Designing a small binder for a Pseudomonas colicin immunity protein

How does a small protein hold on to a surface that mixes charge with grease? This site on a Pseudomonas colicin immunity protein is rich in acidic side chains, with an arginine and several hydrophobic residues among them. A binder must pair the charges and cover the nonpolar patches without stranding polar groups away from water. Every structure and outcome here comes from computation, not from an assay.

Target sequence: MKVENEIIKLEGAQLIDALCEIEYIMISLREMGRYYYQNVQSPPTDETHLEYALETTRFIDENLIFDRLNKVRAILSAPFNSELGDDDMDDIERAIETVKFWSKPGD

Starting binder, 89 residues: RPHRWRALRALDKLIELVEAGTLTVEDVKEAAREEGVLLKDVAFQAIGVLVPSKQWGKKDKEVEGMNEEEAAEAAVEILEEWKRRKAAQ

Predicted starting complex, target first:
Amino acid sequence: MKVENEIIKLEGAQLIDALCEIEYIMISLREMGRYYYQNVQSPPTDETHLEYALETTRFIDENLIFDRLNKVRAILSAPFNSELGDDDMDDIERAIETVKFWSKPGD
Amino acid sequence: RPHRWRALRALDKLIELVEAGTLTVEDVKEAAREEGVLLKDVAFQAIGVLVPSKQWGKKDKEVEGMNEEEAAEAAVEILEEWKRRKAAQ
Repeated sequence: MKVENEIIKLEGAQLIDALCEIEYIMISLREMGRYYYQNVQSPPTDETHLEYALETTRFIDENLIFDRLNKVRAILSAPFNSELGDDDMDDIERAIETVKFWSKPGD
Repeated sequence: RPHRWRALRALDKLIELVEAGTLTVEDVKEAAREEGVLLKDVAFQAIGVLVPSKQWGKKDKEVEGMNEEEAAEAAVEILEEWKRRKAAQ
């Protein structure tokens, strides 16, 4: 880690802008789950599971969720010094190398 | 890995440019060159960030078959279409 990257200075307005995108996503996903599974009197049906899955997918596509997440990434990463180390990576690239992510079934 | 992250940095520059005015093929080539990534890498990231996920399979296949010039043109079209969709919301 470069010394200048150990503490990152970010304008409060930019940070709030990123936090608002996160808040929108988190509240929206939470409210969708609350709505589709609000009936606790009986087990969820296959139809309810399908409708929730379709609405969640539609939400992601129609409300630019990938764009909003990319905006958060851009805001948070912009103040980092991106000079490459001896391993041909900058500090962020090295750190995210180990992030686990979804694997397709069968992998 | 580094190629994905660097392609996203190139995309960040292009988003700023398209919001400021009309995006050109030259803008895409310059952003890719500055980050040391392929034009296809920029196009693939533009798809994953700016295009609805139902279209990813088709658009990814189209980009796979493109030459450099076609990939830069595809990136311009994706960014300009995204700008139009955003303005319509």

Each candidate is made from the best design so far, the parent, and is compared with it. Edits are always in the binder.

1. Do R9A and D12S together strengthen predicted binding? Result: No, it gets weaker, and the parent stays. In the parent's first helix, Arg9 forms a salt bridge with target Asp90, and Asp12 with target Arg73. The candidate has no reliable pose. Removing both charges plausibly loosens this helix, though their separate costs are unknown.

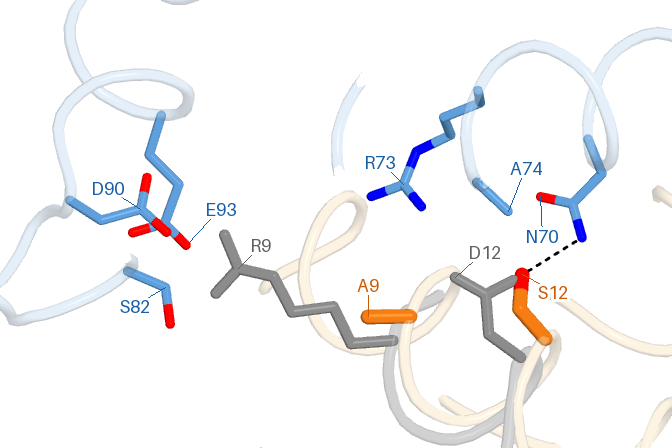
R9A and D12S near target Asp90 and Arg73, with old side chains gray, new ones orange and target residues blue. Here and below, any dashes link polar atoms that lie close in one sampled model; a bond that most other predictions lack is treated as absent in the text.

2. After R9K and I15L, is the binder expected to bind more or less avidly? Result: Apparently neither, so the parent stays. Lys9 keeps the bridge to target Asp90, suggesting that either positive side chain can serve. Further along the first helix, Leu15 only grazes target Asn70, as Ile15 does.

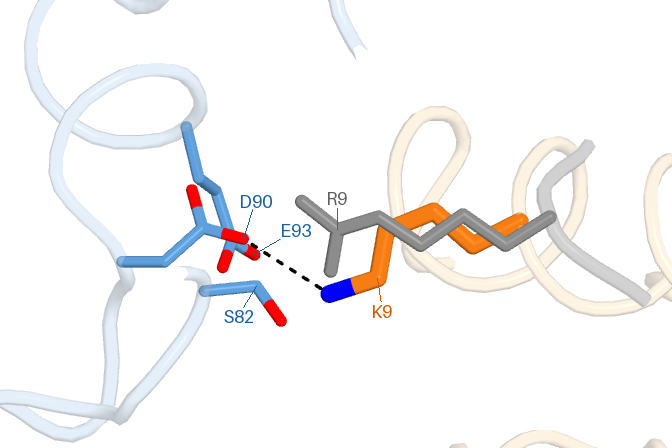
R9K beside target Ser82, Asp90 and Glu93.

3. Is the P2G candidate predicted to bind more strongly? Result: No, it appears comparable and is not kept. Pro2, in the opening loop, brushes target Met89 and Glu93, while glycine brushes only Glu93. Binder Pro52 also stops packing against target Asp61. These contacts seem to count for little.

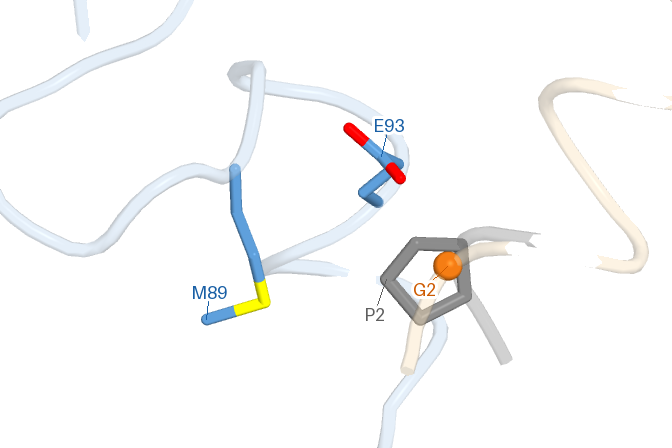
P2G with target Met89 and Glu93.

4. Can the candidate with P2R, W5Q and L8W out-bind the parent in the prediction? Result: No, it falls far short, with no dependable placement on the target. In the parent's first helix, Trp5 lies against target Arg73, Ser77, Ile92, Glu93 and Ile96, and Leu8 against Arg73. Trading that broad ring for a polar glutamine is a likely cause, but the other edits may share the blame.

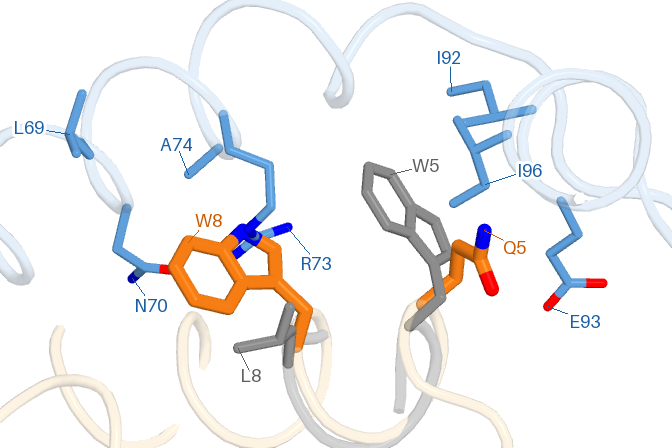
W5Q and L8W, overlaid on the parent's pose, near target Arg73, Ile92, Glu93 and Ile96.

5. Would P52S and Q89K hurt predicted binding? Result: No, there is likely no real effect, and the parent stays. In the loop before the fourth helix, Pro52 packs against target Asp61, which serine only skims. At the binder's tail, Gln89 hydrogen-bonds to the backbone of target Glu62, whereas lysine just reaches target Asn63. Neither original contact looks essential.

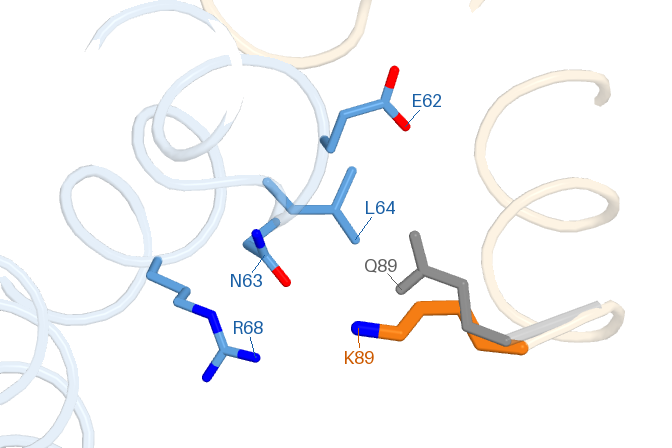
Q89K near target Glu62, Asn63 and Leu64.

6. Do W5Y, V49K and K54Y strengthen predicted binding? Result: No, it gets much weaker, and the pose becomes uncertain. Tyrosine offers a smaller ring than Trp5. Lysine puts a charge where Val49, in the third helix, rests on target Asn70, while Lys54, in the fourth, has only a faint contact with target Asp61 to lose. The first two edits look more suspect, but none is isolated.

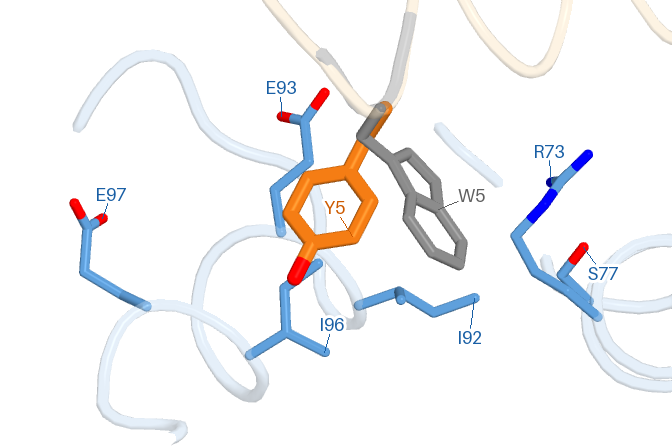
W5Y, superposed on the parent's pose, among target Arg73, Ser77, Ile92 and Ile96.

7. After P52Q, is the binder expected to bind more or less avidly? Result: Far less avidly, it seems, from this edit alone. No trustworthy pose emerges. Since serine is tolerated in candidate 5, losing proline's contact with target Asp61 is an unlikely explanation. The loop may simply lack room for a longer side chain.

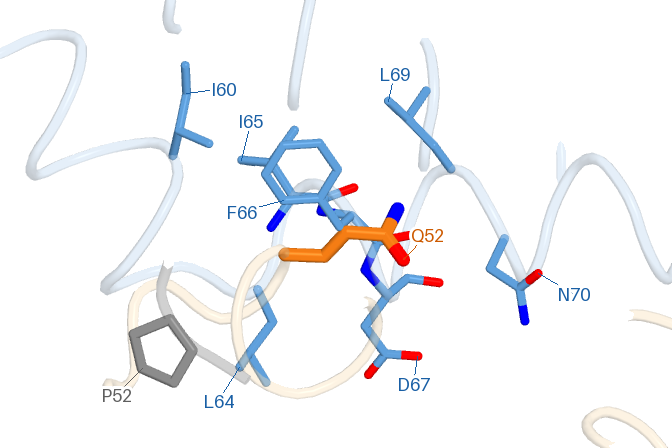
P52Q, laid onto the parent's pose, near target Ile60, Leu64, Phe66 and Asp67.

8. Is the candidate with S53M and W82Y predicted to bind more strongly? Result: Yes, much more strongly, and it becomes the parent. In the fourth helix, Met53 gives up serine's side-chain hydrogen bond to target Asp61, keeps the backbone one, and packs against target Ile60, Asp61 and Phe66. In the fifth helix, Tyr82 preserves tryptophan's hydrogen bond and packing with target Asp67. Binder Asp12 also gains a hydrogen bond to target Asn70. Covering a nonpolar patch with flexible methionine is a plausible source of the gain, though the edits are not tested apart.

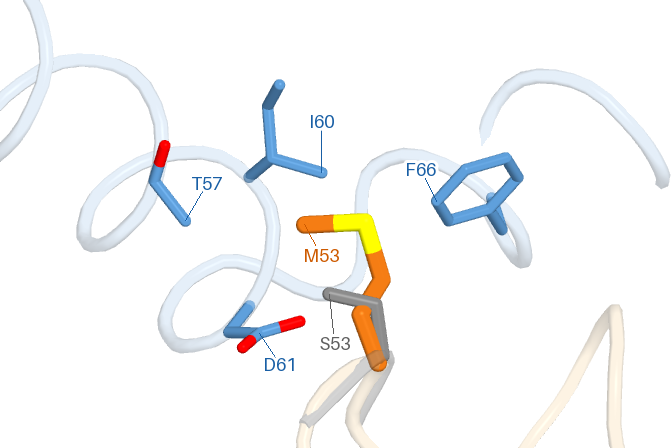
S53M with target Thr57, Ile60, Asp61 and Phe66.

9. Can the candidate with R1E and P2A out-bind the new parent in the prediction? Result: No, it falls short. In the opening loop, Arg1 lightly touches target Glu97, and Pro2 target Met89 and Glu93. Neither replacement holds a contact. Such light contacts explain little, but an added negative charge may be unwelcome near these glutamates.

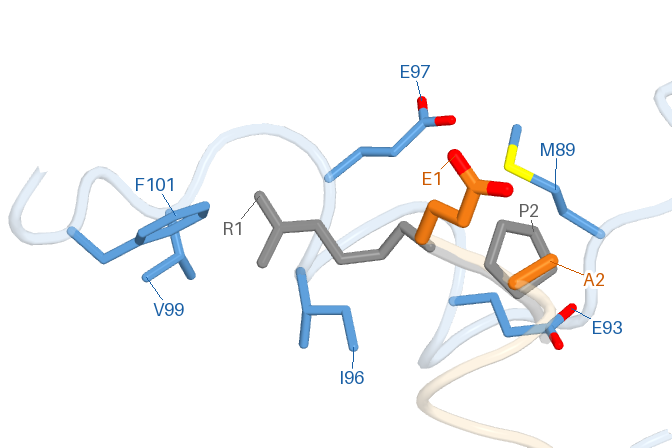
R1E and P2A near target Met89, Glu93 and Glu97.

10. Would R1K hurt predicted binding? Result: No, there is likely no real effect, and the parent stays. Lysine loses the glancing contact with target Glu97 but keeps the positive charge. Together with candidate 9, this suggests that charge may matter more here than touch.

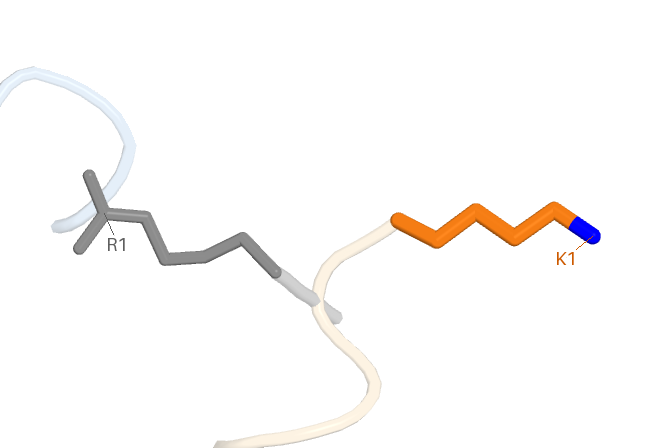
R1K, with the parent laid onto the new pose and no target residue close enough to draw.

11. Do L8F, G48R and Q89R strengthen predicted binding? Result: No, it gets weaker. Phe8 extends leucine's packing from target Arg73 to Asn70 and Ala74, and binder Arg6 gains a bridge to target Asp88. However, binder Asp12 loses its bonds to target Asn70 and Arg73. Arg89 trades the bond to target Glu62 for packing on Leu64, but sits near the like charge of target Arg68. Arg48, like glycine, merely grazes target Phe66. Lost pairing and repulsion may outweigh the added contacts.

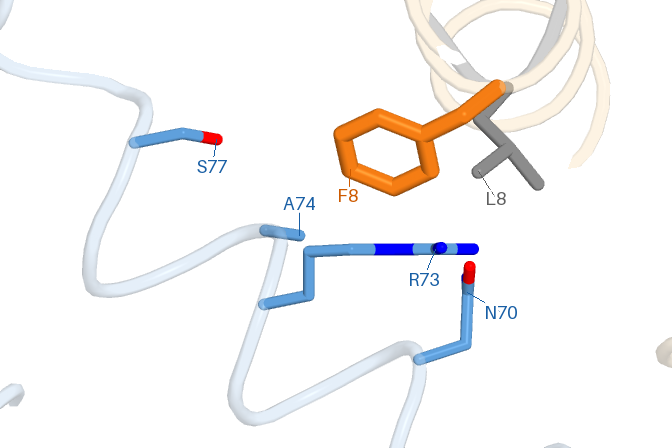
L8F with target Asn70, Arg73 and Ala74.

12. After Q89I, is the binder expected to bind more or less avidly? Result: More avidly, it seems, and this edit is carried forward. The last residue exchanges its hydrogen bond to the backbone of target Glu62 for packing against target Leu64. Isoleucine probably suits that greasy neighbor, covering it without bringing a positive charge near target Arg68.

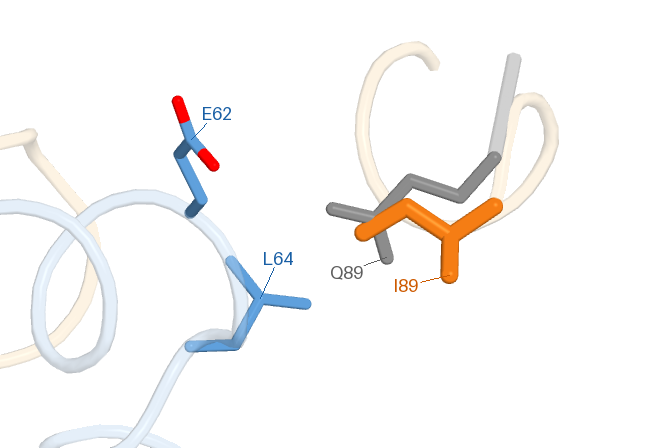
Q89I beside target Glu62 and Leu64.

13. Is the candidate with D27E, V51A and E68D predicted to bind more strongly? Result: No, it appears to bind more weakly. None of the original residues steadily contacts the target, and of the new ones only Ala51, in a loop, grazes target Asp61. Binder Arg6 gains packing on target Leu84, while binder Arg9 loses a bridge that the parent makes to target Glu93. The effect may be indirect, and the contacts do not settle its cause.

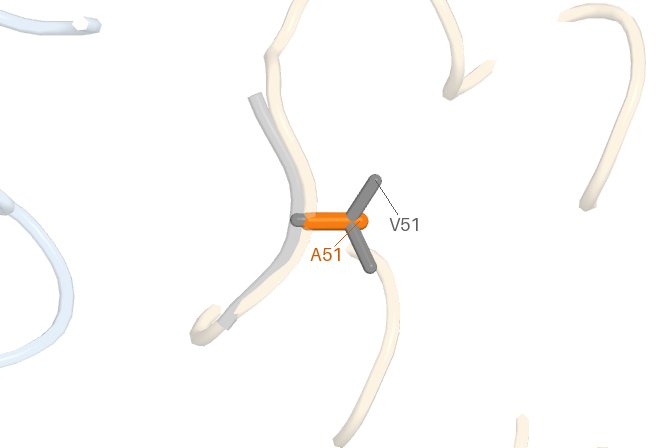
V51A, with no target residue near enough to be shown.

14. Can the candidate with I15Y, E68D and E73R out-bind the parent in the prediction? Result: Yes, it can, and all three edits pass to the new parent. Where Ile15 hardly reaches target Asn70, Tyr15 hydrogen-bonds to both Asn70 and Asp67. Binder positions 68 and 73, in the fifth helix, stay clear of the target. Two hydrogen bonds disappear, from the Leu8 backbone to target Arg73 and from Asp12 to target Asn70. Tyrosine's long reach and hydroxyl offer the simplest explanation, though its companions may contribute.

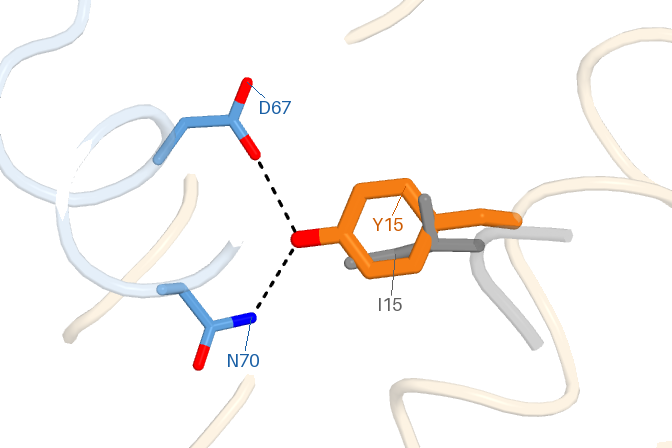
I15Y with target Asp67 and Asn70.

15. Would L8W and R9H hurt predicted binding? Result: Yes, badly. Trp8 packs against target Arg73 as leucine does, but shorter, mostly neutral His9 loses arginine's bridges to target Asp90 and Glu93. Binder Arg6 loses its hydrogen bond to the backbone of target Asp88, and Pro2 its packing on target Glu93, while binder Arg4 finds target Phe101. The missing charge is a likely culprit, though tryptophan's bulk may also shift the helix.

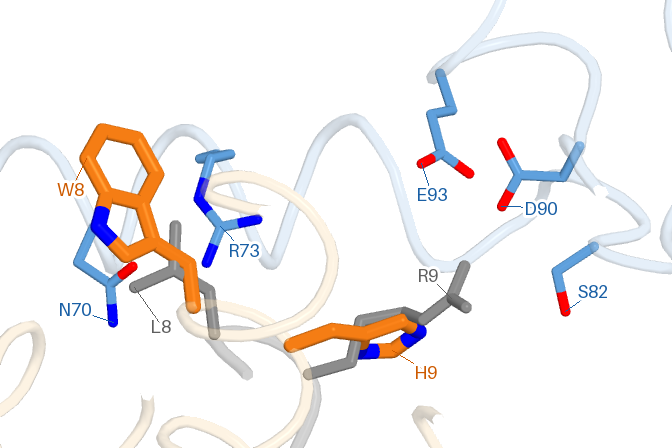
L8W and R9H near target Arg73, Asp90 and Glu93.

16. Do P52Y and M53Y strengthen predicted binding? Result: No, it gets far weaker, and no convincing pose remains. In the parent, Pro52 skims target Asp61, and Met53 nestles against target Thr57, Ile60, Asp61 and Phe66. Two adjacent aromatic rings may be too bulky here, and either edit could be responsible.

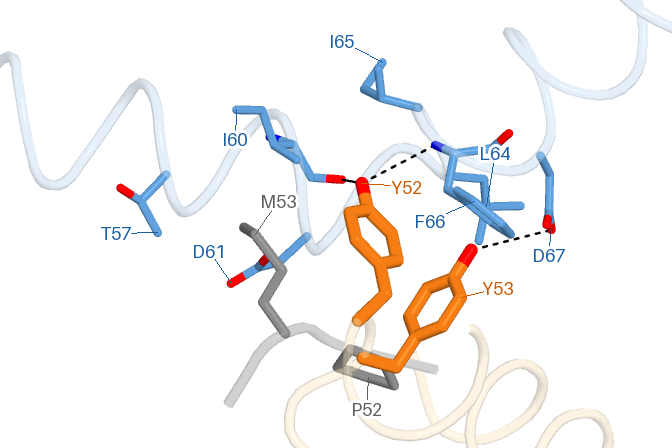
P52Y and M53Y, overlaid on the parent's pose, near target Thr57, Ile60, Asp61 and Phe66.

17. After V25I, V49I and W56Y, is the binder expected to bind more or less avidly? Result: Less avidly, it seems. Position 25 stays off the interface, and Ile49 keeps valine's packing on target Asp67 and Asn70. In the fourth helix, Trp56 packs against target Phe66, which Tyr56 scarcely meets. Binder Arg9 also loses its bridge to target Glu93. Poorer cover of Phe66 may account for part of the decline.

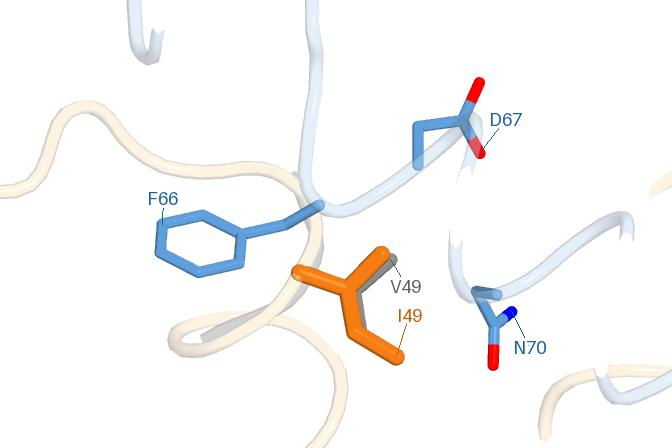
V49I with target Phe66, Asp67 and Asn70.

18. Is the candidate with P52V and K86I predicted to bind more strongly? Result: No, it appears to bind much more weakly, and its pose is unresolved. Branched valine may fit poorly in the loop where Pro52 skims target Asp61. Isoleucine also replaces Lys86, which lies against target Leu64 from the fifth helix. Candidate 7 casts suspicion on position 52 but cannot clear K86I.

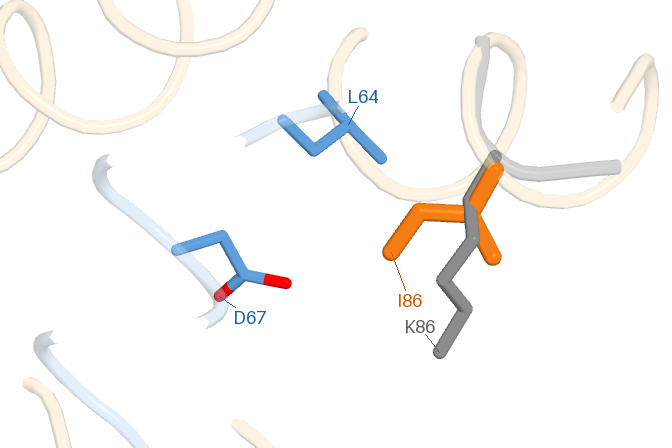
K86I, placed on the parent's pose, near target Leu64 and Asp67.

The best design is candidate 14, carrying I15Y, S53M, E68D, E73R, W82Y and Q89I. It is predicted to bind far more strongly than the start, with a confidently modelled interface.

Final sequence: RPHRWRALRALDKLYELVEAGTLTVEDVKEAAREEGVLLKDVAFQAIGVLVPMKQWGKKDKEVEGMNDEEAARAAVEILEEYKRRKAAI

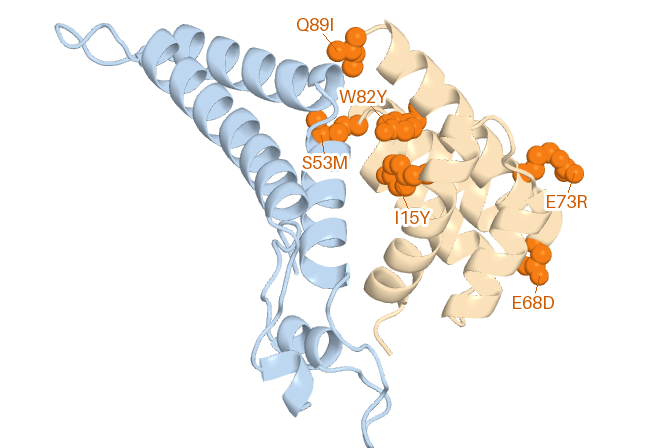
The final complex, with the target pale blue, the binder pale orange and the changed side chains as orange spheres.

What, then, does this target want? Along the first helix, the predictions favor a broad tryptophan at position 5, against target Ile92 and Ile96, surrounded by matched charges: binder Arg6 for target Glu93, arginine or lysine at 9 for target Asp90, and binder Asp12 for target Arg73. Around target Asp67 and Asn70, they favor hydrogen-bonding tyrosines at binder positions 15 and 82, with a compact nonpolar residue at 49. They also favor hydrophobic cover, with binder Met53 and Trp56 on target Phe66 and binder Ile89 on target Leu64.

The predictions disfavor removing the first helix's charges, shrinking Trp5 or Trp56, placing aromatic rings at 8 or 53, and making position 1 acidic, although each warning rests on combined edits. The clearest caution concerns binder position 52, where proline or small serine is tolerated and glutamine alone is predicted to weaken binding sharply.